Reshaping a three-helix minibinder against a bacterial esterase-family domain, one variant at a time

The target is the phospholipase/carboxylesterase/thioesterase domain-containing protein from Leeuwenhoekiella, and the binder is a 70-residue minibinder.

Target sequence: MMREEKTVSYTTTNTYQTLNTFTLKTEVIWMVCHGLGHLTKYFLNHFEKIDSEKHYIIAPQAPSKYYQDKRYKYVGASWLTRENTDIEIENVLNYLDQVYTSEIQPKLNSHIKFCVMGFSQGVSVASRWISRRAISCDFFIVHSGSIPEDIDKDTFKKTKGFLTYGKEDALLNNSRLKQQTSLAKELFDERLNILPFEGKHIVNEEILAEISKKL

Starting binder sequence: NDDEMQMLVMALFSAVLESAFEGDSREELIKEMKKLVDEHGFDYEENLDEFEDILEVHEENLEEFKELFN

Every structure and every outcome described here is computed, not measured; no experiment has yet checked any of them.

The first variant is made from the starting design and carries Val9→Leu/His58→Lys/Leu68→Glu/Asn70→Ser. It is predicted to diminish binding, so the starting design stays in place. On the binder's first helix, Val9 touches the target's Gln68 and Tyr74, while Leu9 keeps only Tyr74. On the third helix, Lys58 exchanges His58's contact with Gln68 for a hydrogen bond to it, and Glu68 gives up Leu68's contact with Thr81 for a hydrogen bond to Gln121. At the C-terminal end, the backbone of Ser70 hydrogen-bonds to Arg176. Elsewhere, Met7 loses His46 and Ile54 loses Tyr74. The lost contacts around Tyr74 may outweigh the new polar ones, but four edits arrive together and none can be singled out.

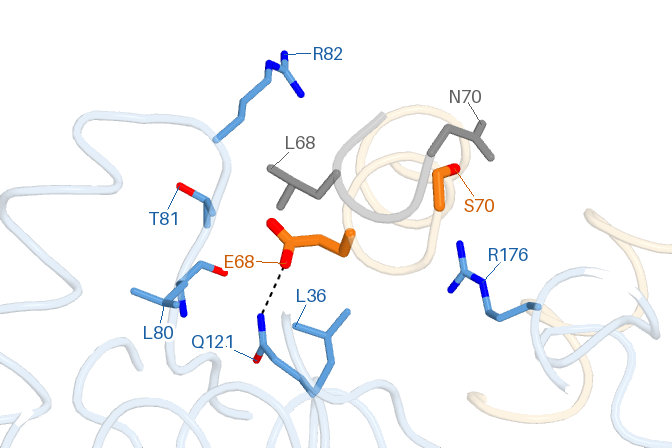
Leu68→Glu and Asn70→Ser, with the old side chains in gray, the new ones in orange and target residues including Thr81, Gln121 and Arg176 in blue. Throughout, dashed lines are the polar contacts of just the one model drawn; the text follows the consensus of the predictions, so the two can differ.

The next variant, again built on the starting design, combines Leu17→Phe/Glu50→Arg. The modelled interface deteriorates, and neither edit is kept. Position 17, on the first helix, meets the target's Leu171 with either side chain. Position 50, on the third helix, changes more: Glu50 forms a salt bridge with Lys73 and a hydrogen bond to Tyr74, whereas Arg50 keeps the Tyr74 contacts but sets a positive charge near that same lysine. Repulsion between the two is a likely part of the loss, though the larger ring at position 17 could also contribute.

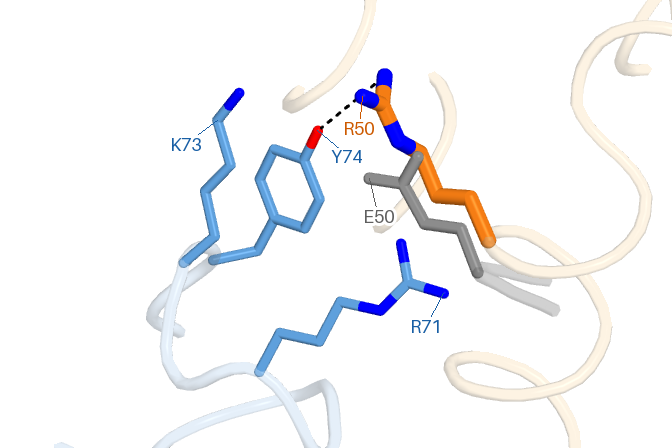
Glu50→Arg beside the target's Arg71, Lys73 and Tyr74.

Val9→Ile/Ser14→Asp comes next, both edits on the first helix. This pair is predicted to boost binding and becomes the best design so far, so Ile9 and Asp14 are carried forward. Ile9 still rests against Tyr74, though it no longer reaches Gln68. Ser14's side chain hydrogen-bonds to the backbone of His201; Asp14 instead hydrogen-bonds to His38 and lies against Phe119 and His201. The gain probably owes something to this polar link with His38, but the two edits are not separated here.

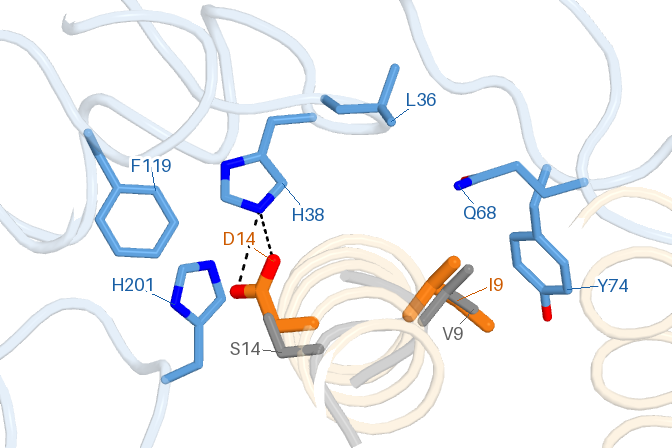
Ser14→Asp and Val9→Ile near the target's His38, Tyr74, Phe119 and His201.

Arg26→Gln/Asn61→His changes one residue on the second helix and one on the third. It is expected to reduce affinity, and the best design so far is unchanged. Neither position has a lasting contact with the target before or after the edits, so the interface offers no explanation. An effect on the binder's own fold is possible, but nothing here shows it.

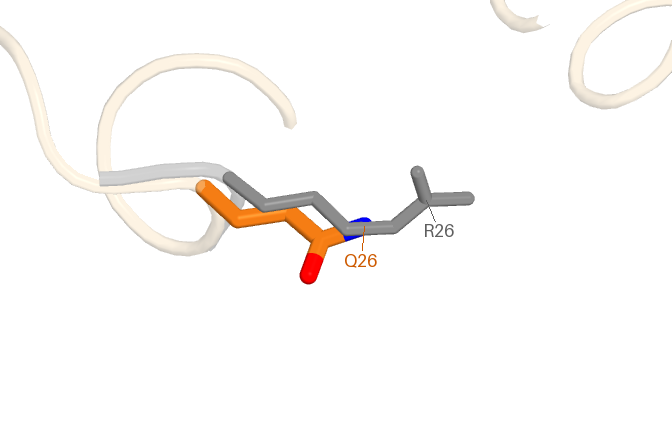
Arg26→Gln on the binder's second helix, with no target residue close enough to be drawn.

A variant with Gln6→His/Phe13→Ser/Leu68→Glu follows. The modelled interface improves, and all three edits join the best design so far. On the first helix, His6 keeps Gln6's contacts with Tyr42 and Tyr74 and adds a hydrogen bond to Tyr42. Phe13 lies against Leu36 and Gly37; the side chain of Ser13 hydrogen-bonds to the backbone of Leu36 instead. On the third helix, Leu68 gives up Leu36 and Thr81, and Glu68 finds no lasting partner. Nearby, Asp3 gains a hydrogen bond to Asn45 and Met10 reaches Phe43, while Glu64 loses Arg82 and Phe69 loses Gln121 and Leu171. Histidine, being both aromatic and polar, plausibly suits a site lined by two tyrosines, but the gain belongs to the set of three. Glu68 also appears in the first variant, which loses, so its effect cannot be read from either result.

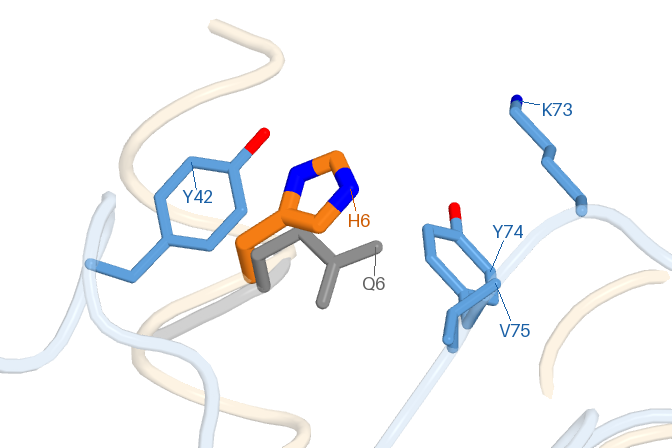
Gln6→His facing the target's Tyr42 and Tyr74, with Lys73 and Val75 nearby.

Now His6→Val/Leu17→Val/Glu22→Val/Ile54→Gln is made on that improved design. A large predicted loss follows, and none of the four edits is kept. Val6 still touches Tyr42 and Tyr74 but cannot hydrogen-bond to Tyr42. Val17 and Val22 keep their predecessors' contacts with Leu171 and Ala170. On the third helix, Ile54 sits firmly against Tyr74, while Gln54 makes only glancing contact with Gln68, Asp69 and Tyr74. Asp3 also loses Asn45, and Met10 loses Phe43. Weaker contact around the two tyrosines is a reasonable explanation, shared among several edits.

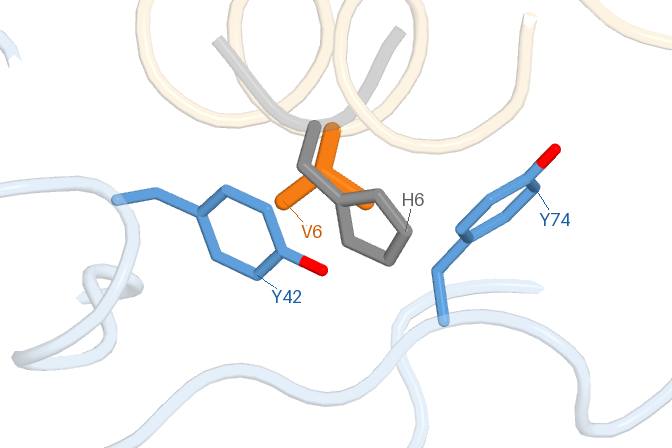
His6→Val against the target's Tyr42 and Tyr74.

With Leu17→Phe/Glu22→Arg/Val57→Ile, the prediction is again a loss of affinity, and the best design so far stays. Phe17 still meets Leu171, and Ile57, on the third helix, touches the same Gln68, Asp69 and Lys70 as Val57. Arg22 keeps the contact with Ala170 but brings its positive charge near Lys200. Asp49 gains a salt bridge with Arg71 and Asp53 touches Asp69, yet Ile54 loses Tyr74 and Glu60 loses its salt bridge with Lys70. The arginine's repulsion from Lys200 may contribute, although the other edits remain possible causes.

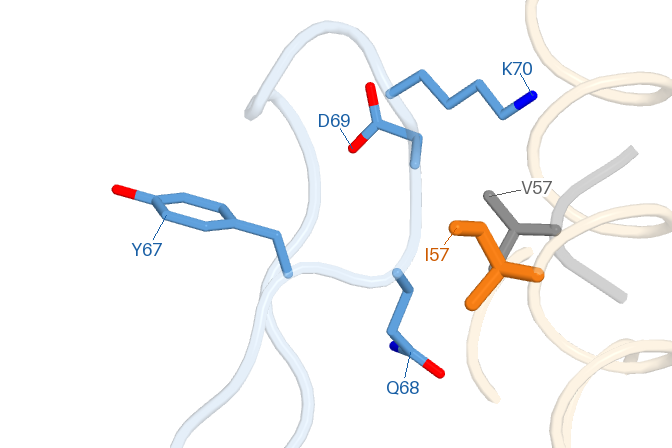
Val57→Ile against the target's Tyr67, Gln68, Asp69 and Lys70.

Glu32→Phe/Asp53→Glu touches the second and third helices. Predicted binding falls sharply, and both edits are dropped. Before the change, Glu32 lightly touches Lys200, and Asp53 forms a salt bridge with Arg71. The model no longer places the variant reliably on the target, so there are no new contacts to compare. Phe32 does remove a negative charge near Lys200, which may matter, but this variant alone cannot divide the blame.

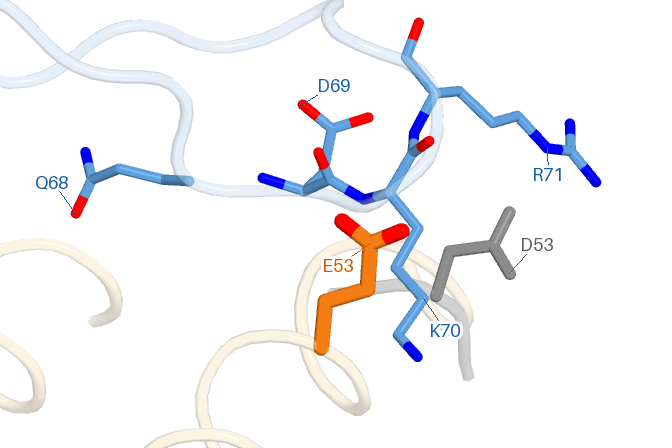
Asp53→Glu near the target's Gln68, Asp69, Lys70 and Arg71, with the variant laid onto the earlier design's pose.

In the next variant, Met5→Glu/Glu22→Phe/Asp49→Ser, the modelled interface deteriorates badly, and the best design so far is retained. Met5, on the first helix, lies against Tyr74; Glu5 keeps that contact and adds a hydrogen bond to Tyr74 and a salt bridge with Lys73. Phe22 touches Ala170 just as Glu22 does. Ser49, on the third helix, hydrogen-bonds to Arg71, where Asp49 only grazes it. On paper the contacts grow, so they do not explain the size of the loss.

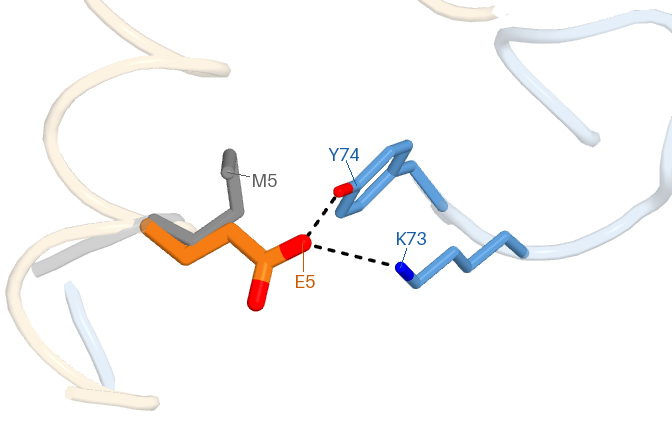
Met5→Glu beside the target's Lys73 and Tyr74.

Glu18→Lys/Glu56→Thr is expected to reduce affinity strongly, so both glutamates stay. Glu18, on the first helix, hydrogen-bonds through its side chain to the backbone of Ala170 and His201 and touches Ala170, Leu171, Lys200 and His201, despite sitting near the negatively charged Asp169. Glu56, on the third helix, lies along Lys70. The variant has no dependable predicted position, so its contacts are unknown. A lysine at position 18 would put a positive charge by Lys200, a likely problem, while Thr56 removes a negative charge beside Lys70; the two effects are not separated.

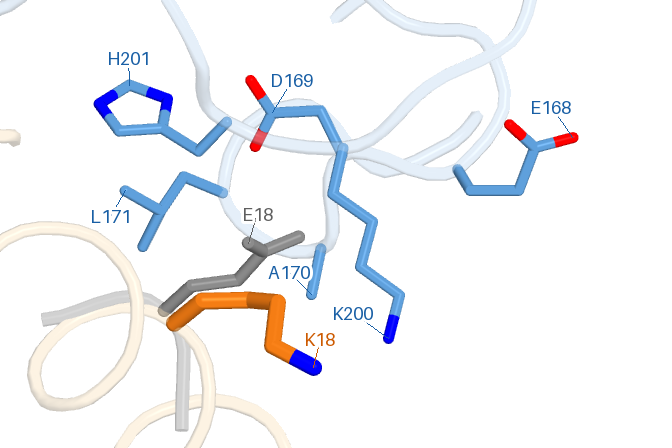
Glu18→Lys near the target's Asp169, Ala170, Leu171, Lys200 and His201.

Four edits on the first helix come together in Met10→Thr/Asp14→Ser/Glu18→Gln/Glu22→Phe. The predicted loss is large, and nothing is carried forward. In the best design so far, Met10 fills space against His38, Tyr42 and Phe43, Asp14 hydrogen-bonds to His38, Glu18 holds the Ala170 and His201 backbone, and Glu22 touches Ala170. The variant's placement is too uncertain to show what replaces these contacts. Threonine is much smaller than methionine and may leave a gap, but the collapse belongs to the whole set.

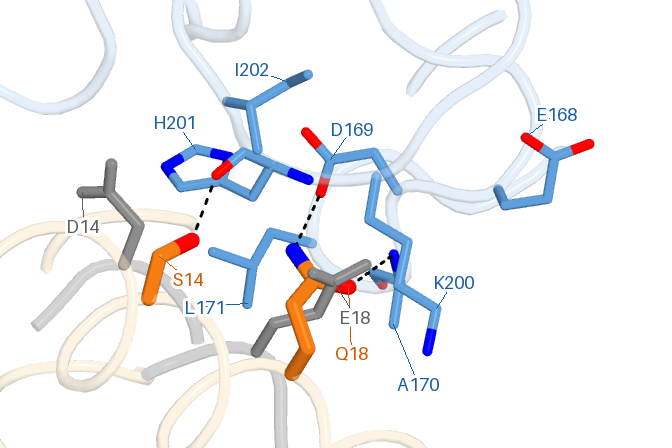
Glu18→Gln and Asp14→Ser near the target's Asp169, Ala170, Lys200 and His201.

Asp3→His/Asp14→Thr/Val57→Arg also brings a steep drop in predicted binding, leaving the best design so far as it is. The edits replace Asp3, which hydrogen-bonds to Asn45; Asp14, with its hydrogen bond to His38; and Val57, which touches Gln68, Asp69 and Lys70. Once more the model finds no trustworthy placement. Arg57 would bring a positive charge close to Lys70, a plausible but unproven source of trouble.

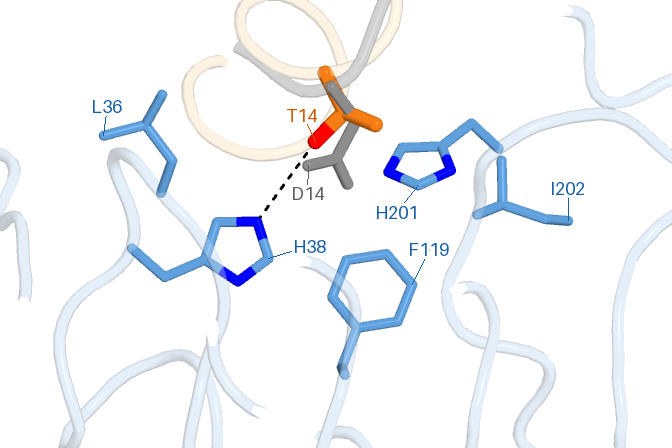
Asp14→Thr near the target's Leu36, His38, Phe119 and His201.

Asp14→Asn/Glu18→Asp/Asp53→Glu leaves predicted binding about the same, and the best design so far stays without these edits. Asn14 keeps both the hydrogen bond to His38 and the contacts with Phe119 and His201. Asp18 retains its hydrogen bonds to the Ala170 and His201 backbone but no longer touches the side chains of Ala170 or Leu171. Glu53 keeps the salt bridge with Arg71 and also touches Lys70. Glu60 loses Lys70, while Glu68 gains a hydrogen bond to Gln121 and Phe69 touches Gln121 and Leu171. Asparagine has no charge, so the result hints that position 14 needs the hydrogen bond more than the charge. It also suggests that Asp53→Glu is tolerable, which shifts suspicion for the earlier loss with Glu32→Phe toward the phenylalanine.

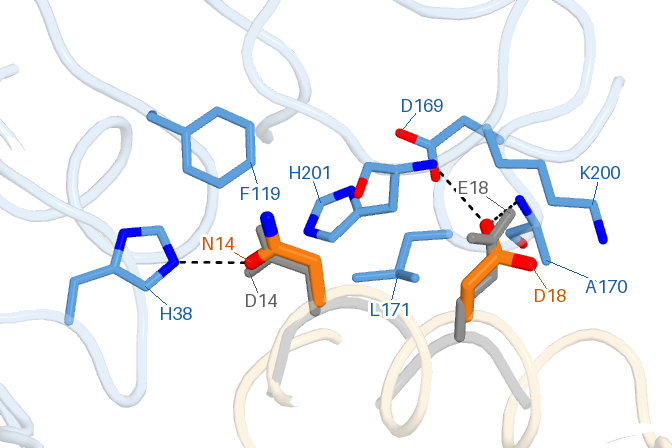
Glu18→Asp and Asp14→Asn near the target's His38, Phe119, Ala170, Lys200 and His201.

The pair Asp14→Val/Glu50→Trp is predicted to diminish binding severely, and neither edit is kept. Valine cannot make the hydrogen bond to His38 that both Asp14 and Asn14 make. Tryptophan cannot form the salt bridge that links Glu50 to Lys73. The binder is no longer placed with confidence, so these losses are inferred from the chemistry rather than seen, and their shares are unknown.

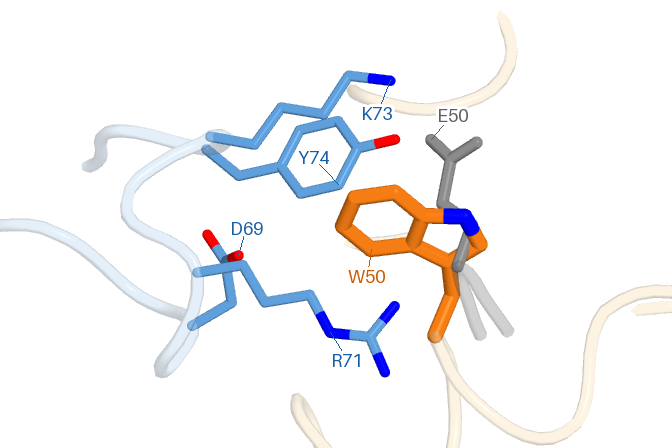
Glu50→Trp near the target's Asp69, Arg71, Lys73 and Tyr74.

Ile9→Val/Glu56→Gln gives a plain predicted loss, so Ile9 and Glu56 remain. Val9 still rests against Tyr74, and Gln56 still lies along Lys70. Glu18 touches Asp169 and Phe69 regains Leu171, so the list of contacts hardly suffers. Gln56 does lack the negative charge that suits a neighboring lysine, and this may cost something, though the slightly smaller valine could matter too.

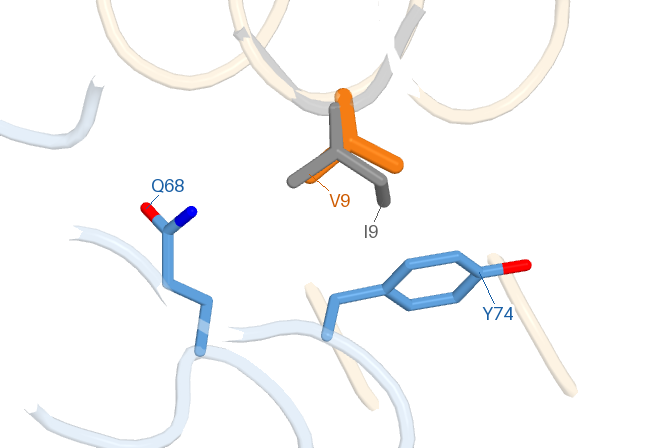
Ile9→Val against the target's Gln68 and Tyr74.

Asp3→Met/Ser13→Met/Glu50→Ser/Glu60→Leu swaps three polar or charged side chains for greasy ones and shortens a fourth. The modelled interface suffers heavily, and the best design so far holds. Met3 touches Tyr42 and Asn45 but loses the hydrogen bond to Asn45. Met13 lies against Leu36 and Gly37 in place of Ser13's hydrogen bond to the Leu36 backbone. Ser50 only brushes Asp69, Arg71 and Tyr74, and Leu60 has no lasting contact where Glu60 forms a salt bridge with Lys70. Asp53 also moves close to the like-charged Asp69, and Ile54 loses Tyr74. Losing the salt bridges to Lys73 and Lys70 is the likeliest reason, with no single edit isolated.

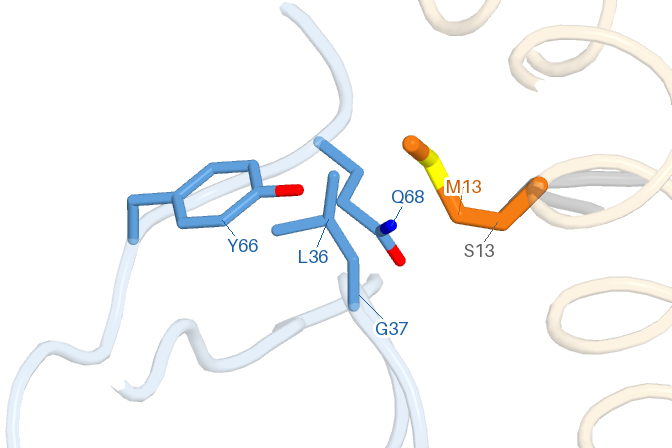
Ser13→Met near the target's Leu36, Gly37, Tyr66 and Gln68.

Glu18→Asp/Asp49→Glu/His58→Met/Glu59→Leu is predicted to boost binding, and all four edits enter the best design so far. Asp18 keeps a side-chain hydrogen bond to the Ala170 backbone and its contacts with Lys200 and His201, but drops the one to the His201 backbone. On the third helix, Glu49 forms a salt bridge with Arg71, which Asp49 only grazes. Met58 loses His58's faint touch on Gln68, and Leu59, like Glu59, has no lasting contact. Ser13 now hydrogen-bonds to Gln68 instead of the Leu36 backbone, and the backbones of Asp53 and Lys70 pair. The longer acid at position 49 probably helps by reaching Arg71, but the gain is shared by four edits.

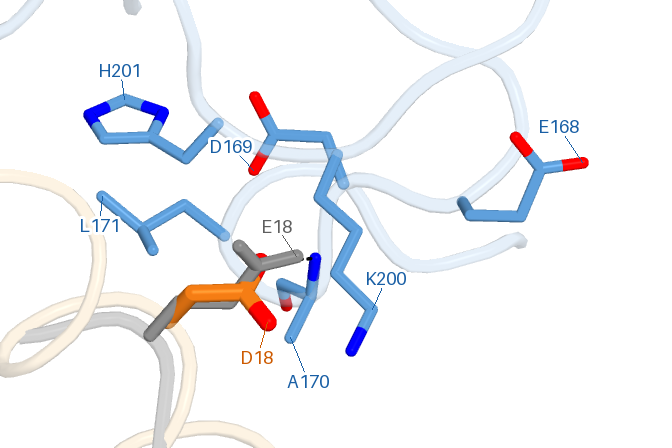
Glu18→Asp near the target's Asp169, Ala170, Leu171, Lys200 and His201.

This last variant is the overall best, with a large predicted gain over the starting design. It carries His6, Ile9, Ser13, Asp14, Asp18, Glu49, Met58, Leu59 and Glu68.

Final binder sequence: NDDEMHMLIMALSDAVLDSAFEGDSREELIKEMKKLVDEHGFDYEENLEEFEDILEVMLENLEEFKEEFN

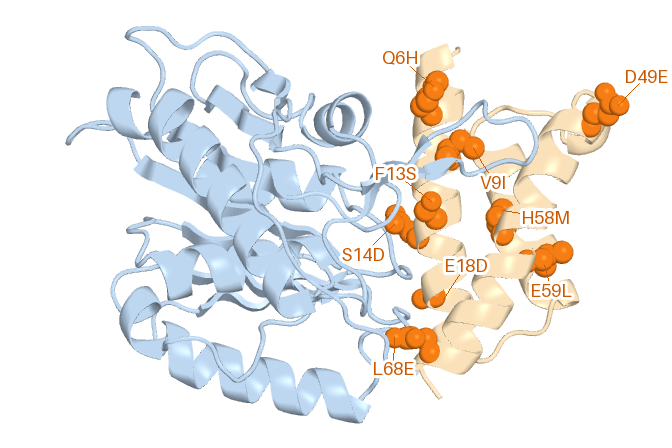
The whole final complex, with the target in pale blue, the binder in pale orange and the side chains that differ from the start as orange spheres.

What does this target want from a binder? The predictions favor a first helix that mixes snug nonpolar contacts with a few well-placed polar groups. Met5, His6, Met7, Ile9 and Met10 cover the area around Tyr42 and Tyr74. At position 9, isoleucine appears in both improved designs, while the variants with leucine or valine lose, always alongside other edits. At position 6, a side chain that can both touch the tyrosines and hydrogen-bond to Tyr42 looks best. Position 14 wants a partner for His38: aspartate and asparagine both serve, whereas serine, threonine and valine appear only in variants with large losses. Position 18 accepts a short or long acid; lysine and glutamine fare badly in combination.

The third helix works mainly through charge. Acids at positions 49, 50, 53, 56 and 60 face a basic stretch of the target formed by Lys70, Arg71 and Lys73, and Ile54 and Val57 fill in between them. Replacing Glu50 with arginine, tryptophan or serine accompanies a loss every time. On the second helix, Glu32 is best kept near Lys200.

The predictions advise against adding positive charge near Lys70, Lys73 or Lys200, and against trading these acids for neutral or greasy side chains. They also warn that added contacts are no guarantee, as Met5→Glu shows, and that residues far from the target, such as Arg26 and Asn61, may still matter. Because most edits came in groups, these are leanings to test one edit at a time, not settled rules.